A proline at the end of a strand, just before a loop that begins with glycine, marked the site examined on UPF0235 protein EA376_09720 from Phycisphaerales. The binder was a 78-residue helical miniprotein. All structures and binding effects described here were model predictions, and experiments might show otherwise.

The target sequence was: MSAAFVSDDGAGGALIRVKAVPGARSDEISGVLGDRLKVRISAPPEGGKANRAIAKLLARSLGVKPRDVELVAGPSSAEKTFRVAGAEAERVENALSGSS

The starting binder was: MSEEGRRRRKRLKRKIYKIKEILNNLGERIFAEVKRYGLKSSDGKIELEIADRIIDIIWELSSILYAIDRIIKEEEEQ

Predicted starting complex, target first:
Amino acid sequence: MSAAFVSDDGAGGALIRVKAVPGARSDEISGVLGDRLKVRISAPPEGGKANRAIAKLLARSLGVKPRDVELVAGPSSAEKTFRVAGAEAERVENALSGSS
Amino acid sequence: MSEEGRRRRKRLKRKIYKIKEILNNLGERIFAEVKRYGLKSSDGKIELEIADRIIDIIWELSSILYAIDRIIKEEEEQ
């Protein structure tokens, strides 16, 4: 069974399903909630700020450039989807599932 | 422009920031309280549904408070 929060984007990259939790003291990946990767953020849930903070966190966790992580769904929602260019879903799953 | 009006806006800004601080911590507190009372279902799905719904509510409330803060800032700049 593949991880529910990651899927293939059909172009050599991956889609990451996220549930954003506002009000954290620091940005961190904090496990899985259902079919979404739970991400705690300190940035306000003002669309652009929270979205940018999550993209930076994902890029850092995956070892890719921030430009390679793009929000593709959920700009105003706690439920968001990001695309990671040039990273296969299995690699992304392994990198993000090992986080504590 | 009046001093009284300026004081009222300052008090409102402090109240808004206080509410934002409480809301920023609400998700962690609710989750911690659920865990503290040991509420469990046989497969954990009910706990997941509760956490999922609480996060959605907190997100929406946070967004509303930020919209209010933007309105206050626009009034100060004009």

Each candidate was made from the working design, the best binder so far, and replaced it only if predicted to be better. All mutations were in the binder.

The first candidate carried p.Leu39Gln, in the loop between the helices. The starting binder could not be placed reliably on the target, so Leu39 had no assignable partner. The variant was predicted to engage the target about as strongly as the working design, and its placement remained uncertain.

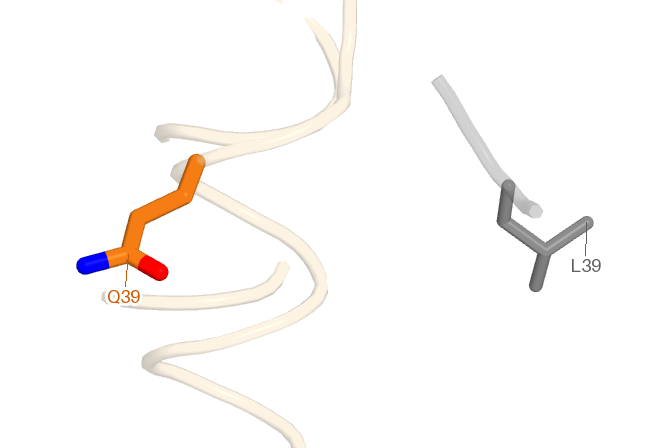
The p.Leu39Gln site, with no target residue near enough to draw; close-ups show old side chains in gray, new ones in orange and target residues in blue. The close-ups each come from a single predicted structure, whose polar contacts are dashed; a bond that most other predictions lack is treated as absent in the text.

The mutations p.Lys20Arg/p.Gly27Glu/p.Leu48Val altered both helices, again at positions without assignable contacts. For this combination the prediction was tighter binding, and it became the working design. A defined pose emerged, with Glu27 forming salt bridges to target Lys38 and Arg40, Val48 resting against target Leu33, and Arg20 lacking a steady partner. Charge pairing and nonpolar contact may both have helped, but their contributions were not separated.

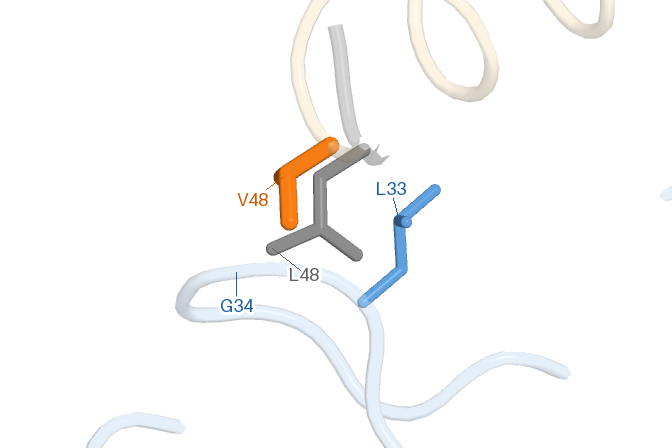
Mutation p.Leu48Val beside target Leu33 and Gly34.

Next, p.Asp52Trp/p.Trp59His/p.Ser62Met changed the second helix. Asp52 had formed a salt bridge and a backbone hydrogen bond with target Lys19. Trp59 had lain among target Ala20, Pro22, Pro45, Ala50, Ser76, Ser77, Ala78 and Lys80, hydrogen-bonding to the Ser76 backbone, while Ser62 touched both prolines. Introducing these mutations greatly decreased predicted affinity. The defined pose disappeared, plausibly because a charge pair and a large aromatic anchor were removed together.

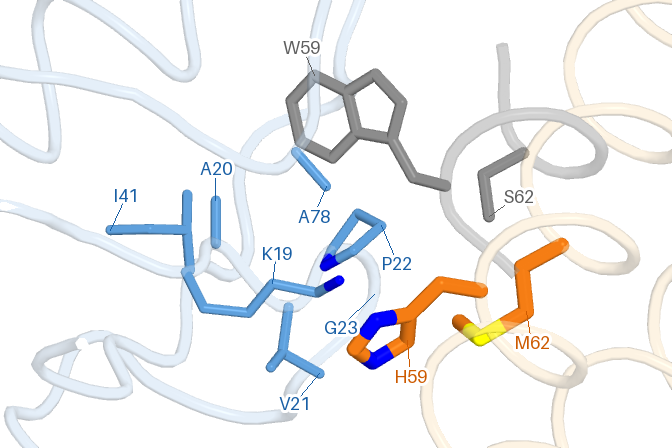
Mutations p.Trp59His/p.Ser62Met near target Ala20, Val21, Pro22 and Ala78.

With p.Glu27Trp, an aromatic ring replaced the carboxylate paired with target Lys38 and Arg40. What this produced in the model was weaker binding. Trp27 lay against Lys38, but both salt bridges were gone, as was a hydrogen bond from binder Ser63 to the target Pro45 backbone. This basic patch appeared to prefer an opposite charge to bulk.

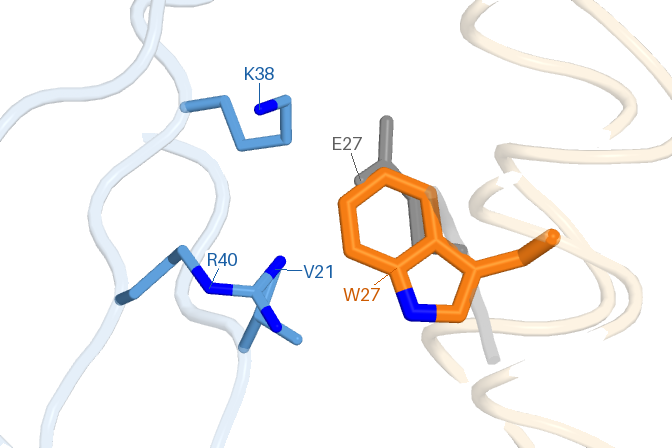
Mutation p.Glu27Trp with target Val21, Lys38 and Arg40.

The mutation p.Asn24Ile replaced a first-helix amide that only grazed target Gly23. In terms of predicted binding, it was a large improvement, and it was carried forward. Ile24 settled against Gly23, and binder Phe31 gained contacts with target Ser30, Gly31 and Val32, although the Ser63 hydrogen bond was lost. Glycine leaves its backbone accessible, and a branched nonpolar side chain there may have seated the whole helix better.

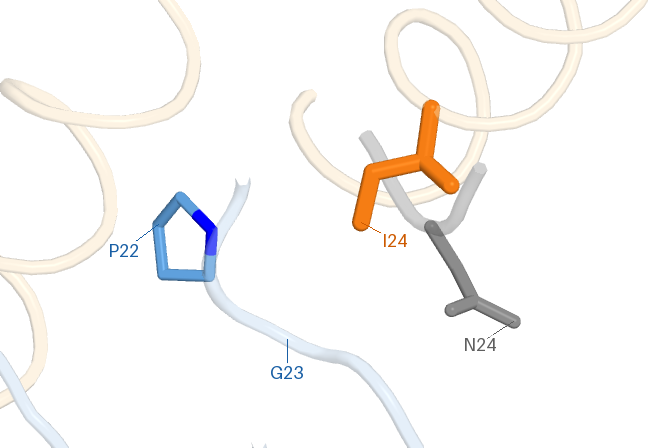
Mutation p.Asn24Ile beside target Pro22 and Gly23.

In p.Glu27Asp/p.Phe31Val/p.Val48Met, the residues replaced were the glutamate bridging target Lys38 and Arg40, the phenylalanine covering target Ser30 to Leu33 and Lys38, and the valine against Leu33. The mutations left the binder's modelled hold much looser. Asp27 reached only Lys38, and Val31 merely brushed Leu33 and Lys38. Met48 still met Leu33, but binder Ala51 no longer did. Shortening two interface side chains was a likely cause.

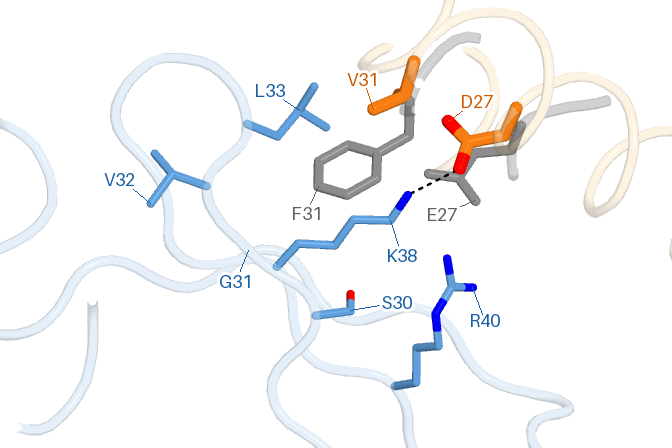
Mutations p.Glu27Asp/p.Phe31Val near target Ser30 to Leu33, Lys38 and Arg40.

The candidate p.Glu27Arg/p.Val48Met/p.Tyr66Trp revisited the same glutamate and valine, together with a tyrosine that lay against target Glu46 and hydrogen-bonded to it. It was predicted to engage the target far less strongly than the working design. Arg27 touched target Val21 and bonded to the Pro22 backbone, but brought positive charge close to Arg40. Trp66 kept the Glu46 contact without the hydrogen bond, and Met48 stayed on Leu33. Charge reversal was a plausible, though unisolated, cause.

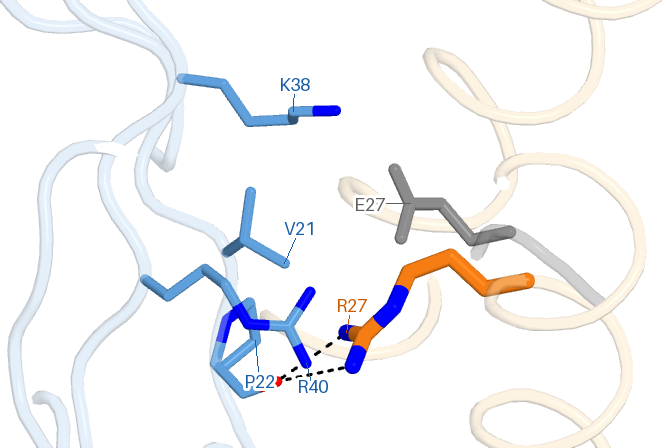
Mutation p.Glu27Arg among target Val21, Pro22, Lys38 and Arg40.

The pair p.Trp59Val/p.Ser62Lys replaced the extensively engaged tryptophan and the serine beside target Pro22 and Pro45. Here the prediction was much looser binding. No reliable pose remained. Valine could hardly have filled the indole's space, and lysine may have been too long and charged for the proline surface.

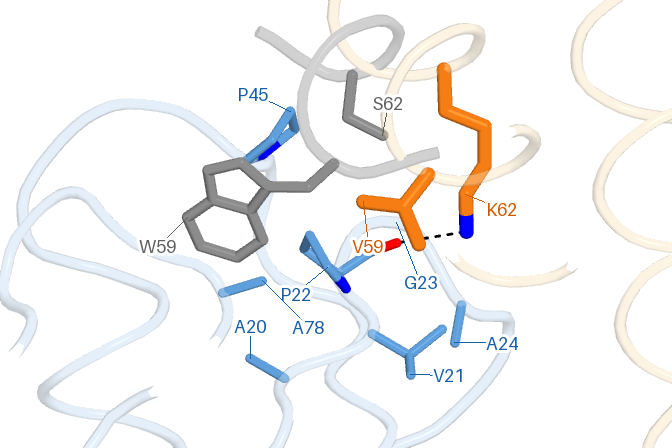
Mutations p.Trp59Val/p.Ser62Lys near target Pro22, Pro45 and Ala78.

In p.Glu49Arg/p.Ser63Leu, the original glutamate had no steady partner and the serine only skimmed target Pro45. Introducing the pair increased computed affinity, and both mutations were retained. Leu63 rested on Pro45, a natural match for a nonpolar ring, whereas Arg49 found no lasting contact. Binder Val34 also reached target Leu33, and binder Lys35 bonded to the target Ser30 backbone. Leucine offered the more direct explanation, but was not tested alone.

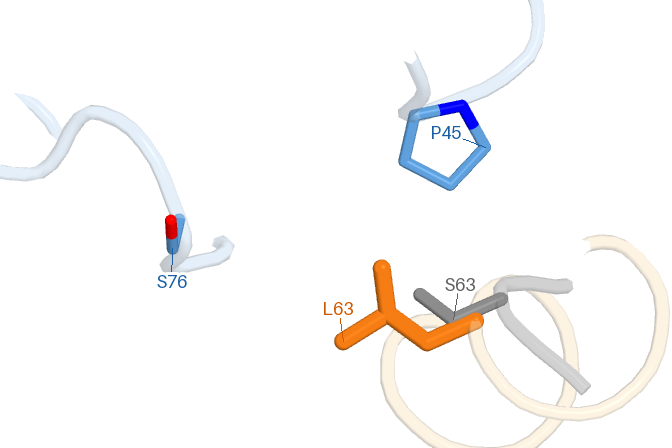
Mutation p.Ser63Leu with target Pro45 and Ser76.

The mutation p.Ile55Lys affected a residue lying against target Lys19 and Val21. The expected result was far weaker binding. The binder could no longer be placed with confidence, probably because a positive charge suited neither the nonpolar valine nor the neighbouring lysine.

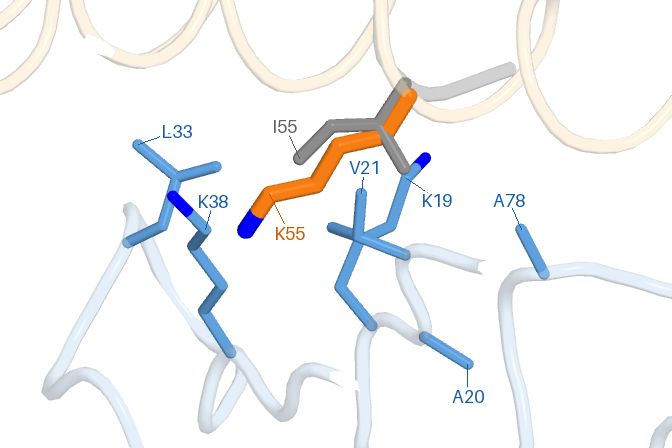
Mutation p.Ile55Lys near target Lys19, Val21, Leu33 and Lys38.

The combination p.Leu39Gln/p.Glu47Leu/p.Ala51Leu changed two residues without steady contacts and an alanine touching target Leu33. For predicted binding it was neither a clear gain nor a loss, and it was set aside. Gln39 hydrogen-bonded to the backbone of target Val32 and Gly34, Leu51 remained on Leu33, and Leu47 had no steady partner. Losses elsewhere, including the new contacts of binder Val34 and Lys35, may have offset the gains.

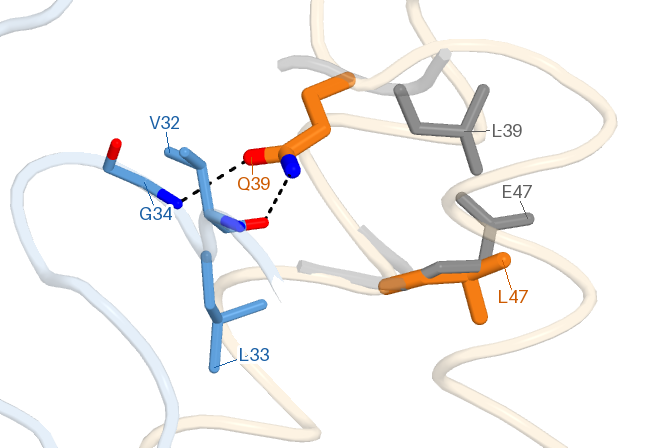
Mutations p.Leu39Gln/p.Glu47Leu near target Val32, Leu33 and Gly34.

With p.Ile24Asn/p.Leu39Gln, the isoleucine on target Gly23 reverted and the unengaged loop leucine was again replaced. These mutations left the predicted hold far looser. The pose became uncertain. Since Gln39 had been tolerated elsewhere, the reversion was the likelier cause, although an earlier design had kept its pose with Asn24.

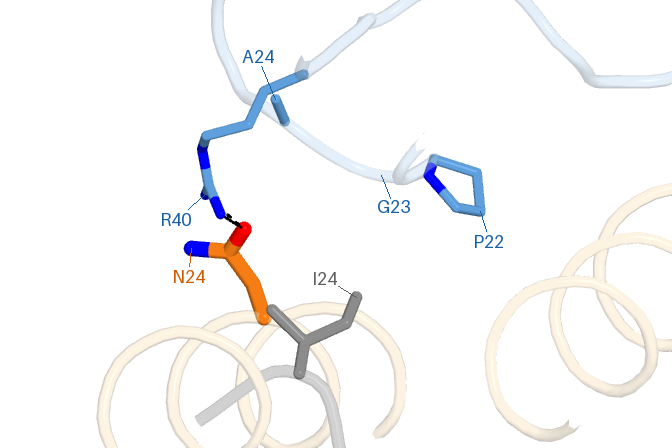
Mutation p.Ile24Asn near target Pro22, Gly23, Ala24 and Arg40.

The mutation p.Ser62Phe enlarged the residue touching target Pro22 and Pro45. This variant was predicted to engage the target much less strongly than the working design. Phe62 kept both contacts and added target Gly23, but binder Glu28 lost its salt bridge to target Arg40, and binder Phe31 left target Ser30 and Gly31. The bulky ring seemed to have displaced the first helix.

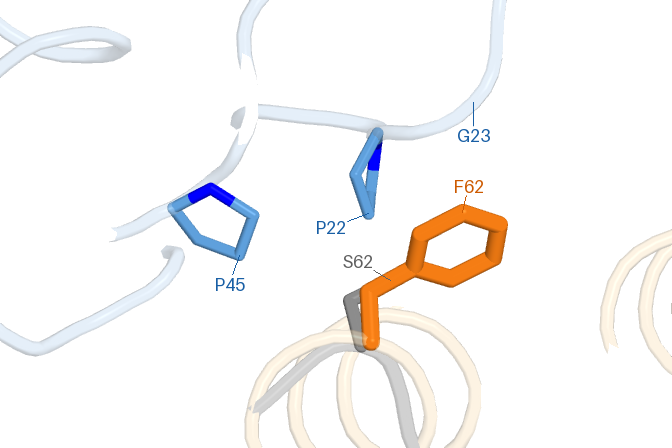
Mutation p.Ser62Phe with target Pro22, Gly23 and Pro45.

The set p.Arg8Glu/p.Leu39Gln/p.Asp43Val replaced residues that all lacked steady target contacts. The model indicated tighter binding, and this became the working design. Gln39 lay against target Gly34 and hydrogen-bonded to its backbone, while Glu8 and Val43 remained unengaged and binder Val34 and Lys35 lost their contacts. Because Gln39 had brought no gain in earlier candidates, the contacts did not fully explain the result.

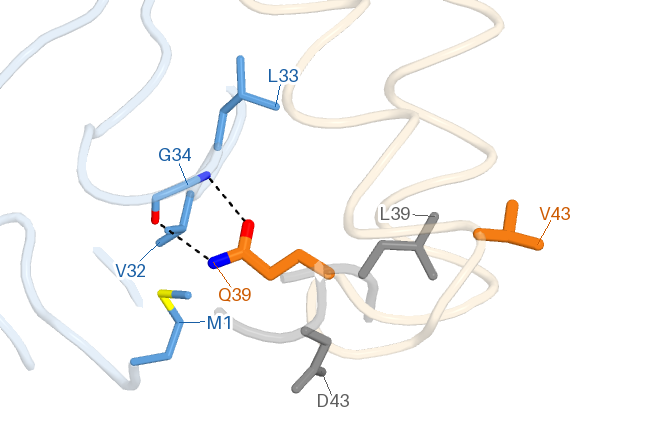
Mutations p.Leu39Gln/p.Asp43Val near target Met1, Val32, Leu33 and Gly34.

In p.Phe31Trp/p.Gln39Trp, tryptophans replaced the phenylalanine over target Ser30, Gly31, Leu33 and Lys38, and the glutamine bonded to Gly34. Introducing them sharply decreased predicted affinity. Trp31 added target Val32, but Trp39 found no steady partner, and binder Ala51 and Ile58 parted from target Leu33 and Val21, respectively. Crowding, the lost hydrogen bond, or both may have been responsible.

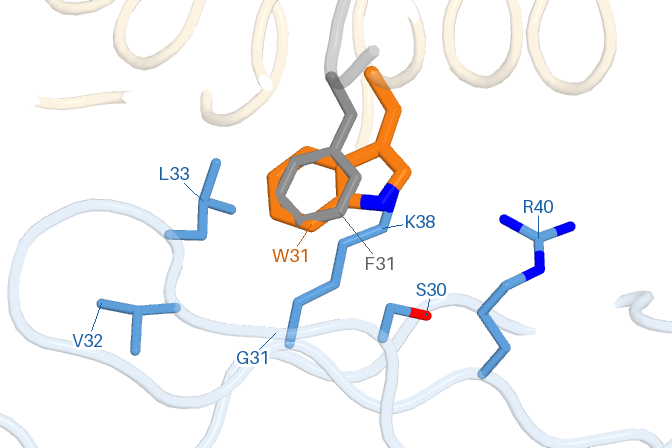
Mutation p.Phe31Trp with target Ser30 to Leu33, Lys38 and Arg40.

The mutation p.Arg20Tyr changed a residue in only glancing contact with target Gly23. It produced essentially unaltered binding in the model and was not kept. Tyr20 lay on target Pro22 and bonded to the Gly23 backbone, but binder Ile24, Ile58 and Trp59 each lost a contact, suggesting an even exchange.

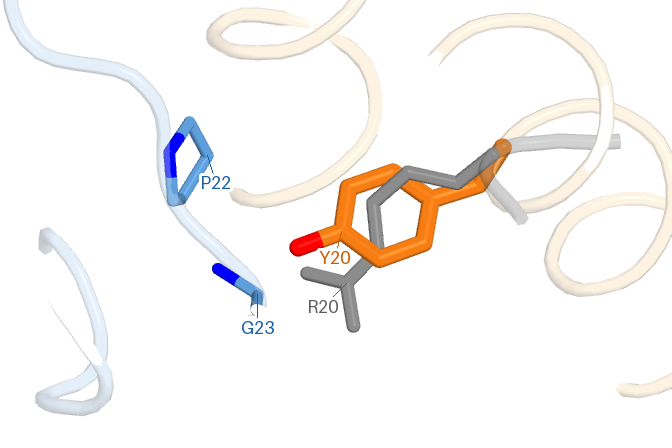
Mutation p.Arg20Tyr beside target Pro22 and Gly23.

The best design overall carried p.Arg8Glu/p.Lys20Arg/p.Asn24Ile/p.Gly27Glu/p.Leu39Gln/p.Asp43Val/p.Leu48Val/p.Glu49Arg/p.Ser63Leu. It had a confidently modelled interface and was predicted to bind far better than the starting binder.

Its sequence was: MSEEGRRERKRLKRKIYKIREILINLEERIFAEVKRYGQKSSVGKIEVRIADRIIDIIWELSLILYAIDRIIKEEEEQ

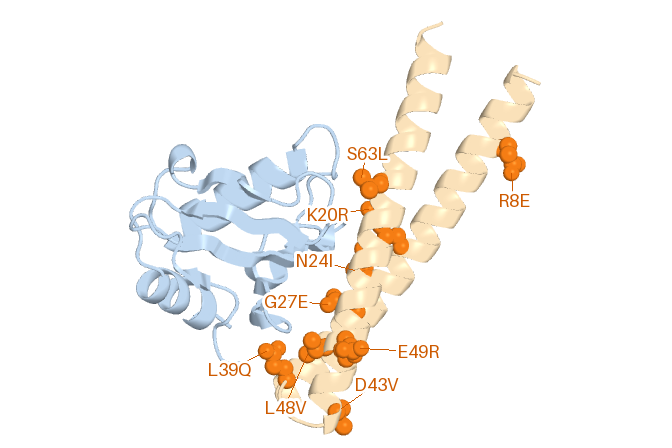
The final complex, with the target in pale blue, the binder in pale orange and side chains differing from the start as orange spheres.

The predictions favored a nonpolar centre built from binder Trp59 between target Pro22, Pro45 and the Ser76 loop, Ile55 and Ile58 on target Val21, Ile24 on target Gly23, and Leu63 on Pro45. Binder Phe31, Val48 and Ala51 covered target Leu33. Around this centre, the favored designs offered acids to the target's basic residues: Glu27 to Lys38, Glu28 to Arg40, and Asp52 and Asp56 to Lys19. Binder Gln39 and Tyr66 met target Gly34 and Glu46 at the edges.

Single mutations argued against a positive charge at binder position 55, a bulky ring at 27 or 62, and asparagine in place of Ile24. Combined mutations suggested, less firmly, keeping Trp59, Phe31 and the full reach of Glu27. Added contacts were not favored when they came at the expense of those already seating the helices.